Nanobody variants against heat shock protein 15

Target, heat shock protein 15 from Pseudomonadota: MSDSVRLDKWLWAARFFKTRQLAKKAVEGGKVHYDGARAKTSKLVEMDALIRVPQGFDVFEVRVTGISGQRRGAPEARKLYAETPESIERREREVEARRLSQQVMQHPLKRPDKKQRREIKNFQRNQGE

Starting nanobody, numbered sequentially along the chain: AVQLQASGGGFVQPGGSLRLSCAASGFTPSDYSLGWFRQAPGKEREFVSAIDIAIDVTYYADSVKGRFTISRDNSKNTVYLQMNSLRAEDTATYYCAAKETWLLQPGSRDYWGQGTQVTVSS

Predicted structure:
Amino acid sequence: MSDSVRLDKWLWAARFFKTRQLAKKAVEGGKVHYDGARAKTSKLVEMDALIRVPQGFDVFEVRVTGISGQRRGAPEARKLYAETPESIERREREVEARRLSQQVMQHPLKRPDKKQRREIKNFQRNQGE
Amino acid sequence: AVQLQASGGGFVQPGGSLRLSCAASGFTPSDYSLGWFRQAPGKEREFVSAIDIAIDVTYYADSVKGRFTISRDNSKNTVYLQMNSLRAEDTATYYCAAKETWLLQPGSRDYWGQGTQVTVSS
């Protein structure tokens, strides 16, 4: 076990977040999923893990293809993961939808379903807000 | 219903600064990311900046990194975009947008306010 790397450090090394503190906030805030579930702050990264991570208004879903806790340049960081085809297709559809909606009236805002809100509210209660 | 009201646009010389505001209502702050997009005439709408309200994590497009700062007012549902070192290329209509950020349901819908015009010209 030569490279045991925490998820927040790996996300920073892979350049999903500018600083490790931001990566840590995202993991602790329940915004990062690991193999389909909300990631624990103590999670250690494994090869082939499926990680879902927010990037602004986009969400990336990637497979781990390298494990490193060192933040190098963008070409090296890209060796740590491979974005899934489904993630690429979804992001491309969302970009196109945003472009097409630019001249039309805004849609009425809708809330997510109760399961989605419940998960966020549980996080808030755990933070002692 | 969620409402987004953008303001603070105007005319400014190159190198100048402006601060945009987005007043949001009708939502639970921890359920949303708020952000800014912009569109210049004849160009596609592009992402500028966003903040995840629940955890205060910020994001920036490369074209504005280092010049623009997104922030929020904890006592108000208001998000700000401080724009420094403005260039002619920043001329656009700026839109405040909201996205419900639920980790279990991908494809959350974007919501848009009316735009505010920013013009950078000598």
């Amino acid at each position: 076990m030569s490279d045991s790397v925490r998820l927040d450090k790996w996300l920073w090394a892979a350049r999903f977040f500018k600083t490790r503190q931001l990566a840590k906030k995202a993991v602790e805030g329940g915004k990062v999923h690991y193999d389909g579930a909300r990631a624990k702050t103590s999670k250690l990264v494994e090869m082939d893990a499926l990680i879902r991570v927010p990037q602004g208004f986009d969400v990336f879903e990637v497979r781990v293809t390298g494990i490193s806790g060192q933040r190098r340049g963008a070409p090296e960081a890209r060796k740590l993961y491979a974005e899934t085809p489904e993630s690429i297709e979804r992001r491309e559809r969302e970009v196109e939808a945003r472009r097409l909606s630019q001249q039309v009236m805004q849609h009425p805002l809708k809330r997510p379903d109760k399961k989605q809100r419940r998960e966020i509210k549980n996080f808030q209660r755990n933070q002692g807000e | 219903a969620v409402q987004l009201q953008a303001s603070g646009g105007g005319f400014v010389q190159p190198g100048g600064s402006l601060r945009l505001s987005c007043a949001a209502s009708g939502f639970t702050p921890s359920d949303y990311s708020l952000g800014w997009f912009r569109q210049a005439p004849g160009k596609e709408r592009e992402f500028v900046s966003a903040i995840d309200i629940a955890i205060d994590v910020t994001y920036y497009a490369d074209s504005v990194k280092g010049r623009f700062t997104i922030s929020r007012d904890n006592s108000k549902n208001t998000v700000y975009l401080q724009m420094n070192s403005l260039r002619a290329e920043d001329t656009a209509t700026y839109y405040c947008a909201a996205k419900e950020t639920w980790l279990l349901q991908p494809g959350s819908r974007d919501y848009w306010g009316q735009g505010t015009q920013v013009t950078v010209s000598s």

Every structure and outcome here is a computed prediction, not an experimental result.

1. K99N changes the binder's CDR3 Lys99, which rests against target Phe57. With the starting design as the baseline, K99N lowers predicted affinity and is dropped. The mutant has no reliable modelled pose. Asparagine may lack the reach or charge this position needs.

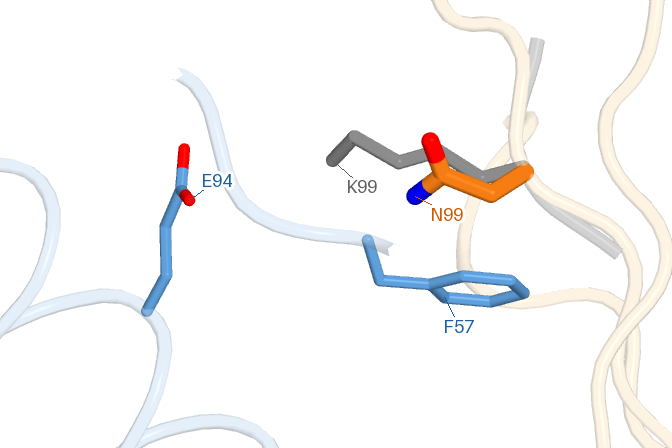
K99N overlaid on the baseline pose, with the old side chain gray, the new one orange, and target Phe57 and Glu94 blue. These views use one predicted model apiece and draw its polar contacts as dashes; the text follows the consensus of the predictions, so the two can differ.

2. S30E replaces CDR1 Ser30, which grazes target Lys31. Placed in the baseline, it shifts predicted binding favorably and is kept. The binder repositions, but Glu30 still only grazes Lys31. Attraction between opposite charges may help, though no close contact explains the gain.

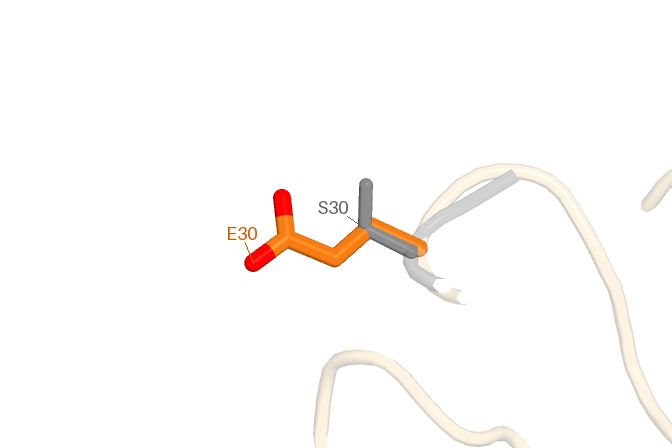
S30E, with the previous binder overlaid on the mutant's pose.

3. V57W changes CDR2 Val57, which sits against target Phe17 and Leu22. Modelling suggests much poorer binding, so valine stays. The mutant cannot be placed with confidence, probably because tryptophan is too bulky for this hydrophobic patch.

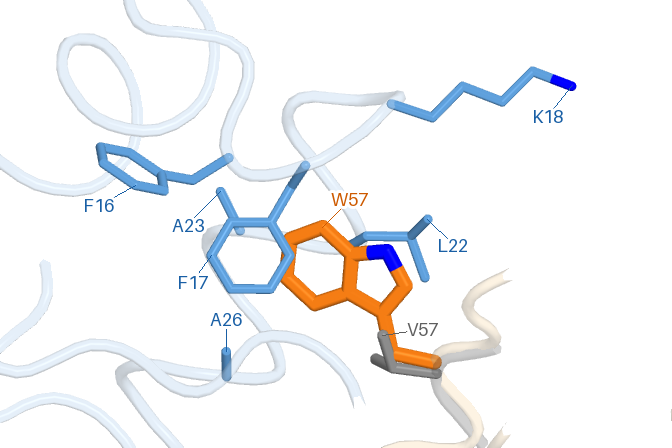
V57W overlaid on the baseline pose, near target Phe17, Leu22 and Ala26.

4. S33T+D56Y+E100R alters all three CDRs. Binder Ser33 brushes target Phe57, binder Asp56 brushes target Leu22, and binder Glu100 has no consistent partner. The combination raises predicted affinity and becomes the baseline. In a shifted pose, Thr33 and framework Phe47 press on Phe57, and framework Gln39 hydrogen-bonds to target Gln106. Tyr56 only skims target Leu22 and Lys25, while Arg100 stays unengaged. Better enclosure of Phe57 is a plausible cause, but no single change can be credited.

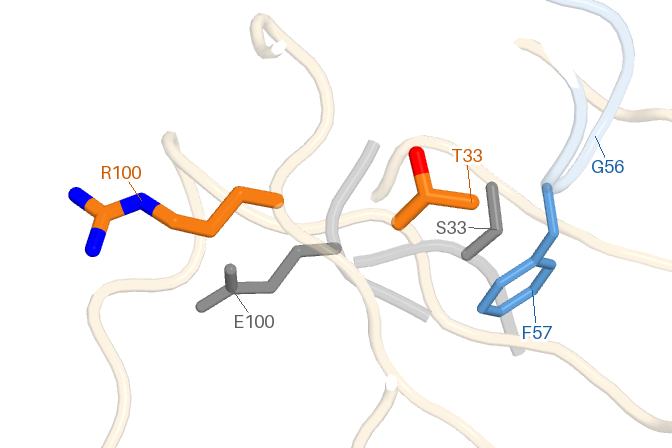
S33T+E100R, with target Gly56 and Phe57.

5. K99L+Y111N changes two CDR3 residues. Lys99 lies against target Phe57, hydrogen-bonds to its backbone and forms a salt bridge with target Glu94, though close to the like charge of target Arg98. Tyr111 makes no lasting contact. The pair shifts predicted binding very unfavorably and is dropped. No dependable pose emerges. Leucine cannot supply lysine's polar bonds, a likely cost, although Y111N may contribute.

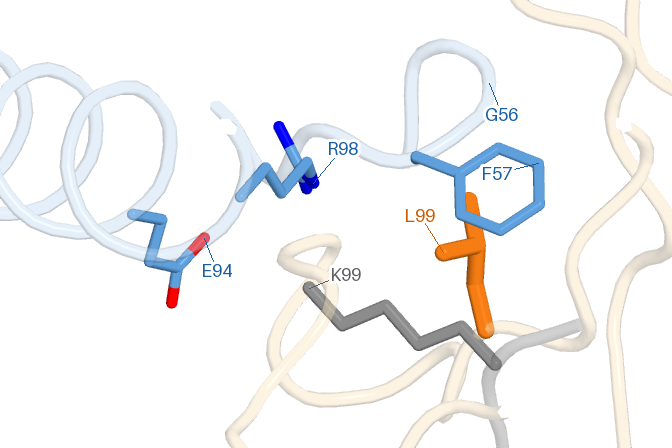
K99L overlaid on the baseline pose, with target Gly56, Phe57, Glu94 and Arg98.

6. L103H replaces CDR3 Leu103, which lightly contacts target Val59. Modelling suggests better binding, and the change is carried forward. His103 finds no regular partner. The pose moves, parting binder Phe47 from target Phe57 and breaking hydrogen bonds from binder Arg45 and Tyr95 to target Gln102 and Gln106, respectively. These contacts do not explain the improvement.

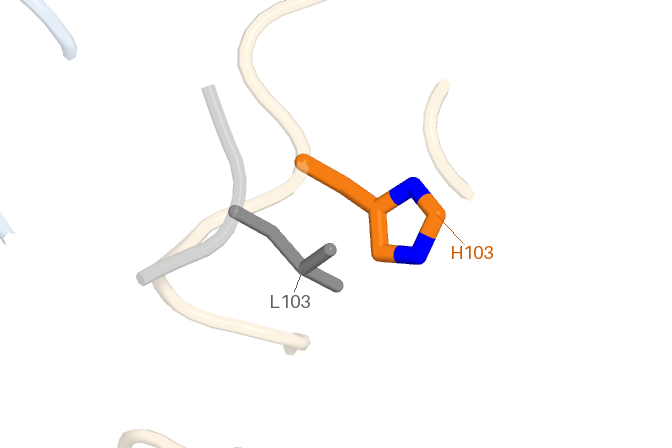
L103H in close-up.

7. L104E+P106E+R109N lies within CDR3, where Leu104 rests on target Arg52, Pro106 rests on target Arg90, and Arg109 has no stable contact. The set sharply lowers predicted affinity, and the baseline stands. The mutant's placement is uncertain. Glutamates might seem suited to those arginines, but lost nonpolar packing or the loss of proline's hold on loop shape may outweigh any attraction.

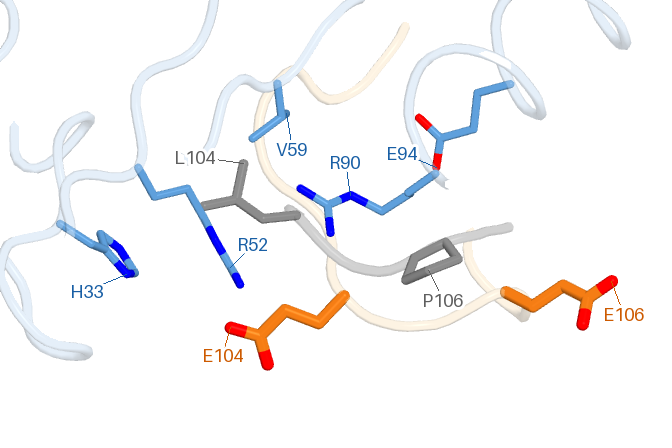
L104E+P106E overlaid on the baseline pose, near target Arg52, Arg90 and Glu94.

8. T33M+G107Y+D110Y spans CDR1 and CDR3. Binder Thr33 contacts target Phe57, binder Gly107 grazes target Glu94, and binder Asp110 forms a salt bridge with target Arg98. Together the changes shift predicted binding favorably and are kept. In the adjusted pose, Met33 covers target Gly56 and Phe57, Tyr110 lies against Phe57 and Arg98, and Tyr107 skims target Asn126 and Gln127. Binder Phe47 regains Phe57 as binder Ala97 leaves it, binder His103 meets target Lys31, and binder Lys99 no longer crowds Arg98. Fuller packing around Phe57 may more than repay the lost salt bridge, though the changes are not tested separately.

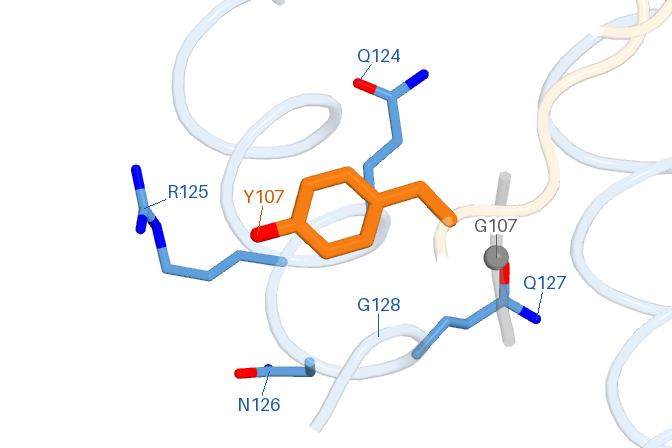
G107Y, with the previous binder overlaid on the mutant's pose beside target Gln124 to Gly128.

9. Y56D returns CDR2 Tyr56, in glancing contact with target Leu22 and Lys25, to aspartate. Modelling suggests essentially unchanged binding, so the baseline keeps tyrosine. Asp56 makes the same faint contacts, and binder Tyr110 adds a hydrogen bond to target Arg98. Neither side chain at binder position 56 appears to contribute much.

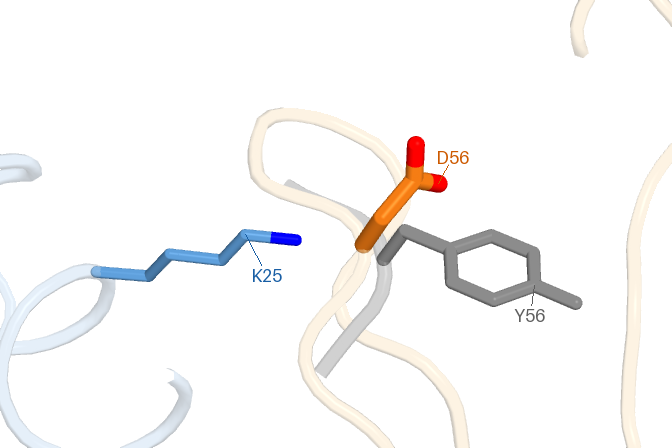
Y56D, with target Lys25.

10. Y56A+Y107G removes two binder tyrosines: Tyr56, brushing target Leu22 and Lys25, and Tyr107, brushing target Asn126 and Gln127. The pair raises predicted affinity and becomes the baseline. Ala56 just reaches Leu22, and Gly107 just reaches target Glu94. Both rings may have been bulk with little return, which suggests that mutant 8 owed its gain to its other changes.

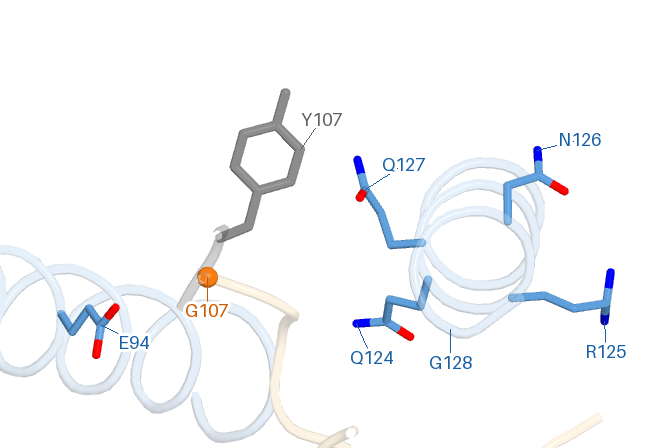
Y107G, with target Glu94 and Gln124 to Gly128.

11. A54Q lengthens CDR2 Ala54, which has slight contact with target Lys31. In the baseline, it shifts predicted binding unfavorably and is not kept. Gln54 hydrogen-bonds to Lys31 and binder Ile55 reaches target Ala26, but binder Val57 loses target Lys25 and binder Arg109 loses target Gln127. The new bond apparently fails to offset the packing lost elsewhere.

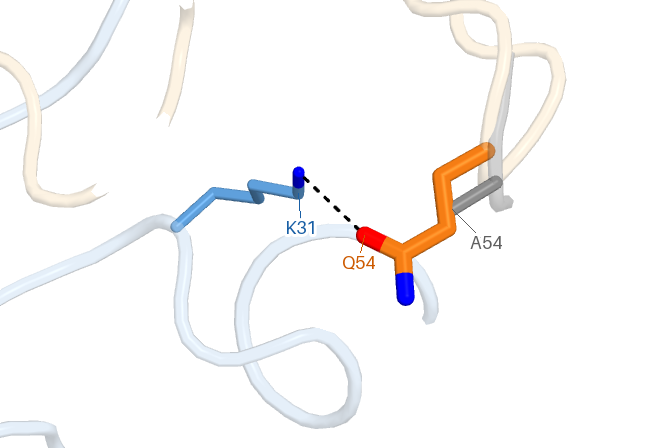
A54Q, with target Lys31.

12. D52Q+I55Q+W102Y changes three residues around target Lys31. In CDR2, Asp52 forms a salt bridge with it, and both Asp52 and Ile55 lie against it. CDR3 Trp102 hydrogen-bonds to its backbone and rests on target His33, Arg52 and Val59. Modelling suggests far poorer binding, and the set is dropped. No credible pose is found. Losing charge pairing and nonpolar cover together probably undoes this site, but each change's share is unknown.

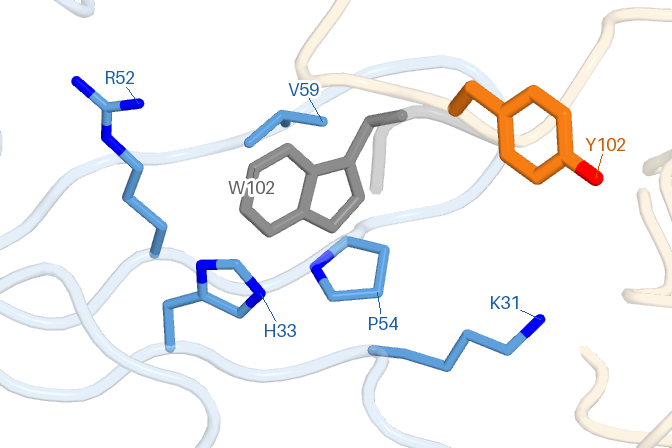
W102Y overlaid on the baseline pose, with target Lys31, His33, Arg52, Pro54 and Val59.

13. I55L+A56G+T101V affects CDR2 and CDR3. Binder Ile55 lies against target Lys31, binder Thr101 grazes that lysine, and binder Ala56 grazes target Leu22. The combination greatly lowers predicted affinity and is discarded. Leu55 contacts target Gly29 and Lys31, Gly56 has no firm contact, and Val101 skims target Val59. Binder Trp102 loses its packing on target His33 and Val59, and binder His103 leaves Lys31. These modest changes seem to unseat the neighboring CDR3 side chains.

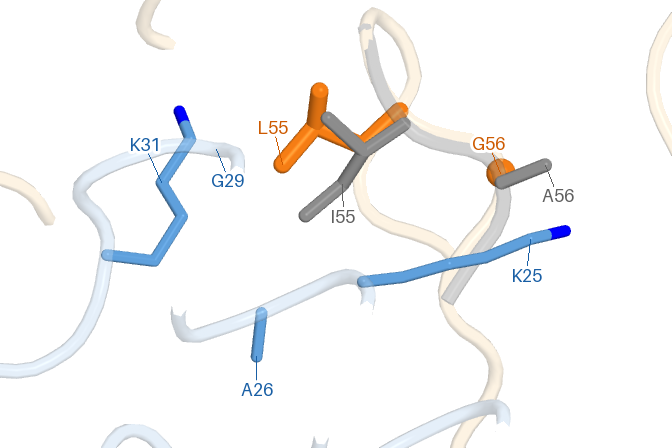
I55L+A56G, with target Lys25, Ala26, Gly29 and Lys31.

14. I55Y changes only CDR2 Ile55, which leans on target Lys31. Placed in the baseline, it causes a large unfavorable shift in predicted binding, so isoleucine stays. The mutant yields no trustworthy pose. An aromatic ring may not fit between Lys31 and the adjacent target helix.

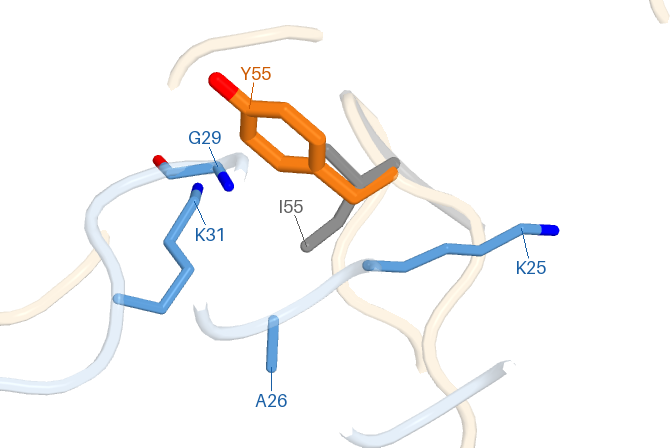
I55Y overlaid on the baseline pose, with target Lys25, Ala26, Gly29 and Lys31.

15. L34H+Y59F+Y110L alters each CDR. Binder Leu34 brushes target Phe57, binder Tyr59 lies across target Phe17, Pro54, Gln55 and Gly56, and binder Tyr110 contacts target Phe57 and Arg98. Modelling suggests much weaker binding, and the baseline is retained. The new contacts cannot be assigned reliably. Histidine at a typically inward-facing position, the missing hydroxyl at 59 or the missing ring at 110 could each be responsible.

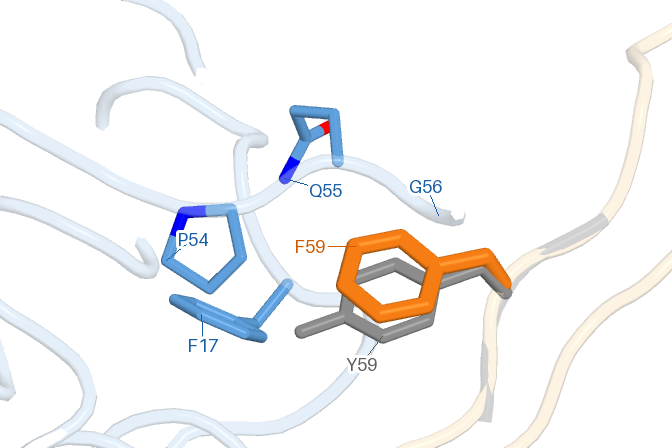
Y59F overlaid on the baseline pose, with target Phe17, Pro54, Gln55 and Gly56.

The best design overall is mutant 10, which differs from the start by S30E+S33M+D56A+E100R+L103H+D110Y. It is predicted to bind far better than the start, and its interface is modelled with confidence.

Final sequence: AVQLQASGGGFVQPGGSLRLSCAASGFTPEDYMLGWFRQAPGKEREFVSAIDIAIAVTYYADSVKGRFTISRDNSKNTVYLQMNSLRAEDTATYYCAAKRTWHLQPGSRYYWGQGTQVTVSS

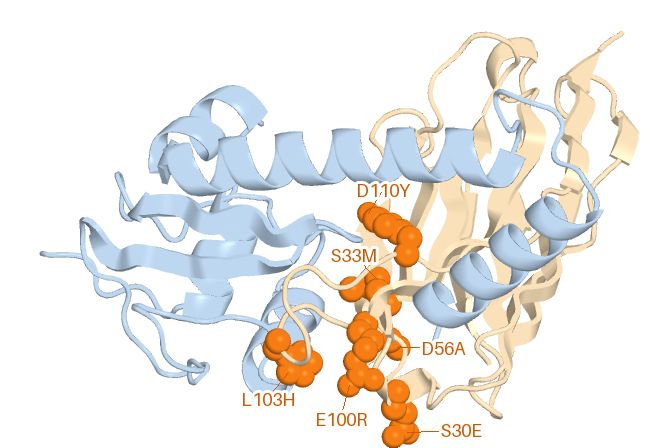
The final complex, with the target pale blue, the binder pale orange and side chains that differ from the start as orange spheres.

The predictions favor a binder that encloses target Phe57 with nonpolar and aromatic side chains, here Met33, Phe37, Phe47, Ala50 and Tyr110. Binder Phe37, Tyr110 and Trp112 also cover target Arg98. Lysine is preferred at binder position 99, where it lies along Phe57 and pairs with target Glu94. In the framework, Glu44 pairs with target Arg99 and Arg45 rests against target Gln102.

Around target Lys31, the favored binder has an acid at 52, a small alanine at 54, isoleucine at 55 and tryptophan at 102. At the patch around target Phe17, it has a compact valine at 57 and tyrosine at 59. Support for binder positions 33, 52, 59, 102 and 110 comes only from contacts and combined changes.

The predictions argue against large rings at binder positions 55 and 57, replacing binder Lys99, and loading the CDR3 stretch from 104 to 109 with negative charge. Binder positions 56 and 107 need no bulk, and an added hydrogen bond appears to be a poor trade when it costs existing packing.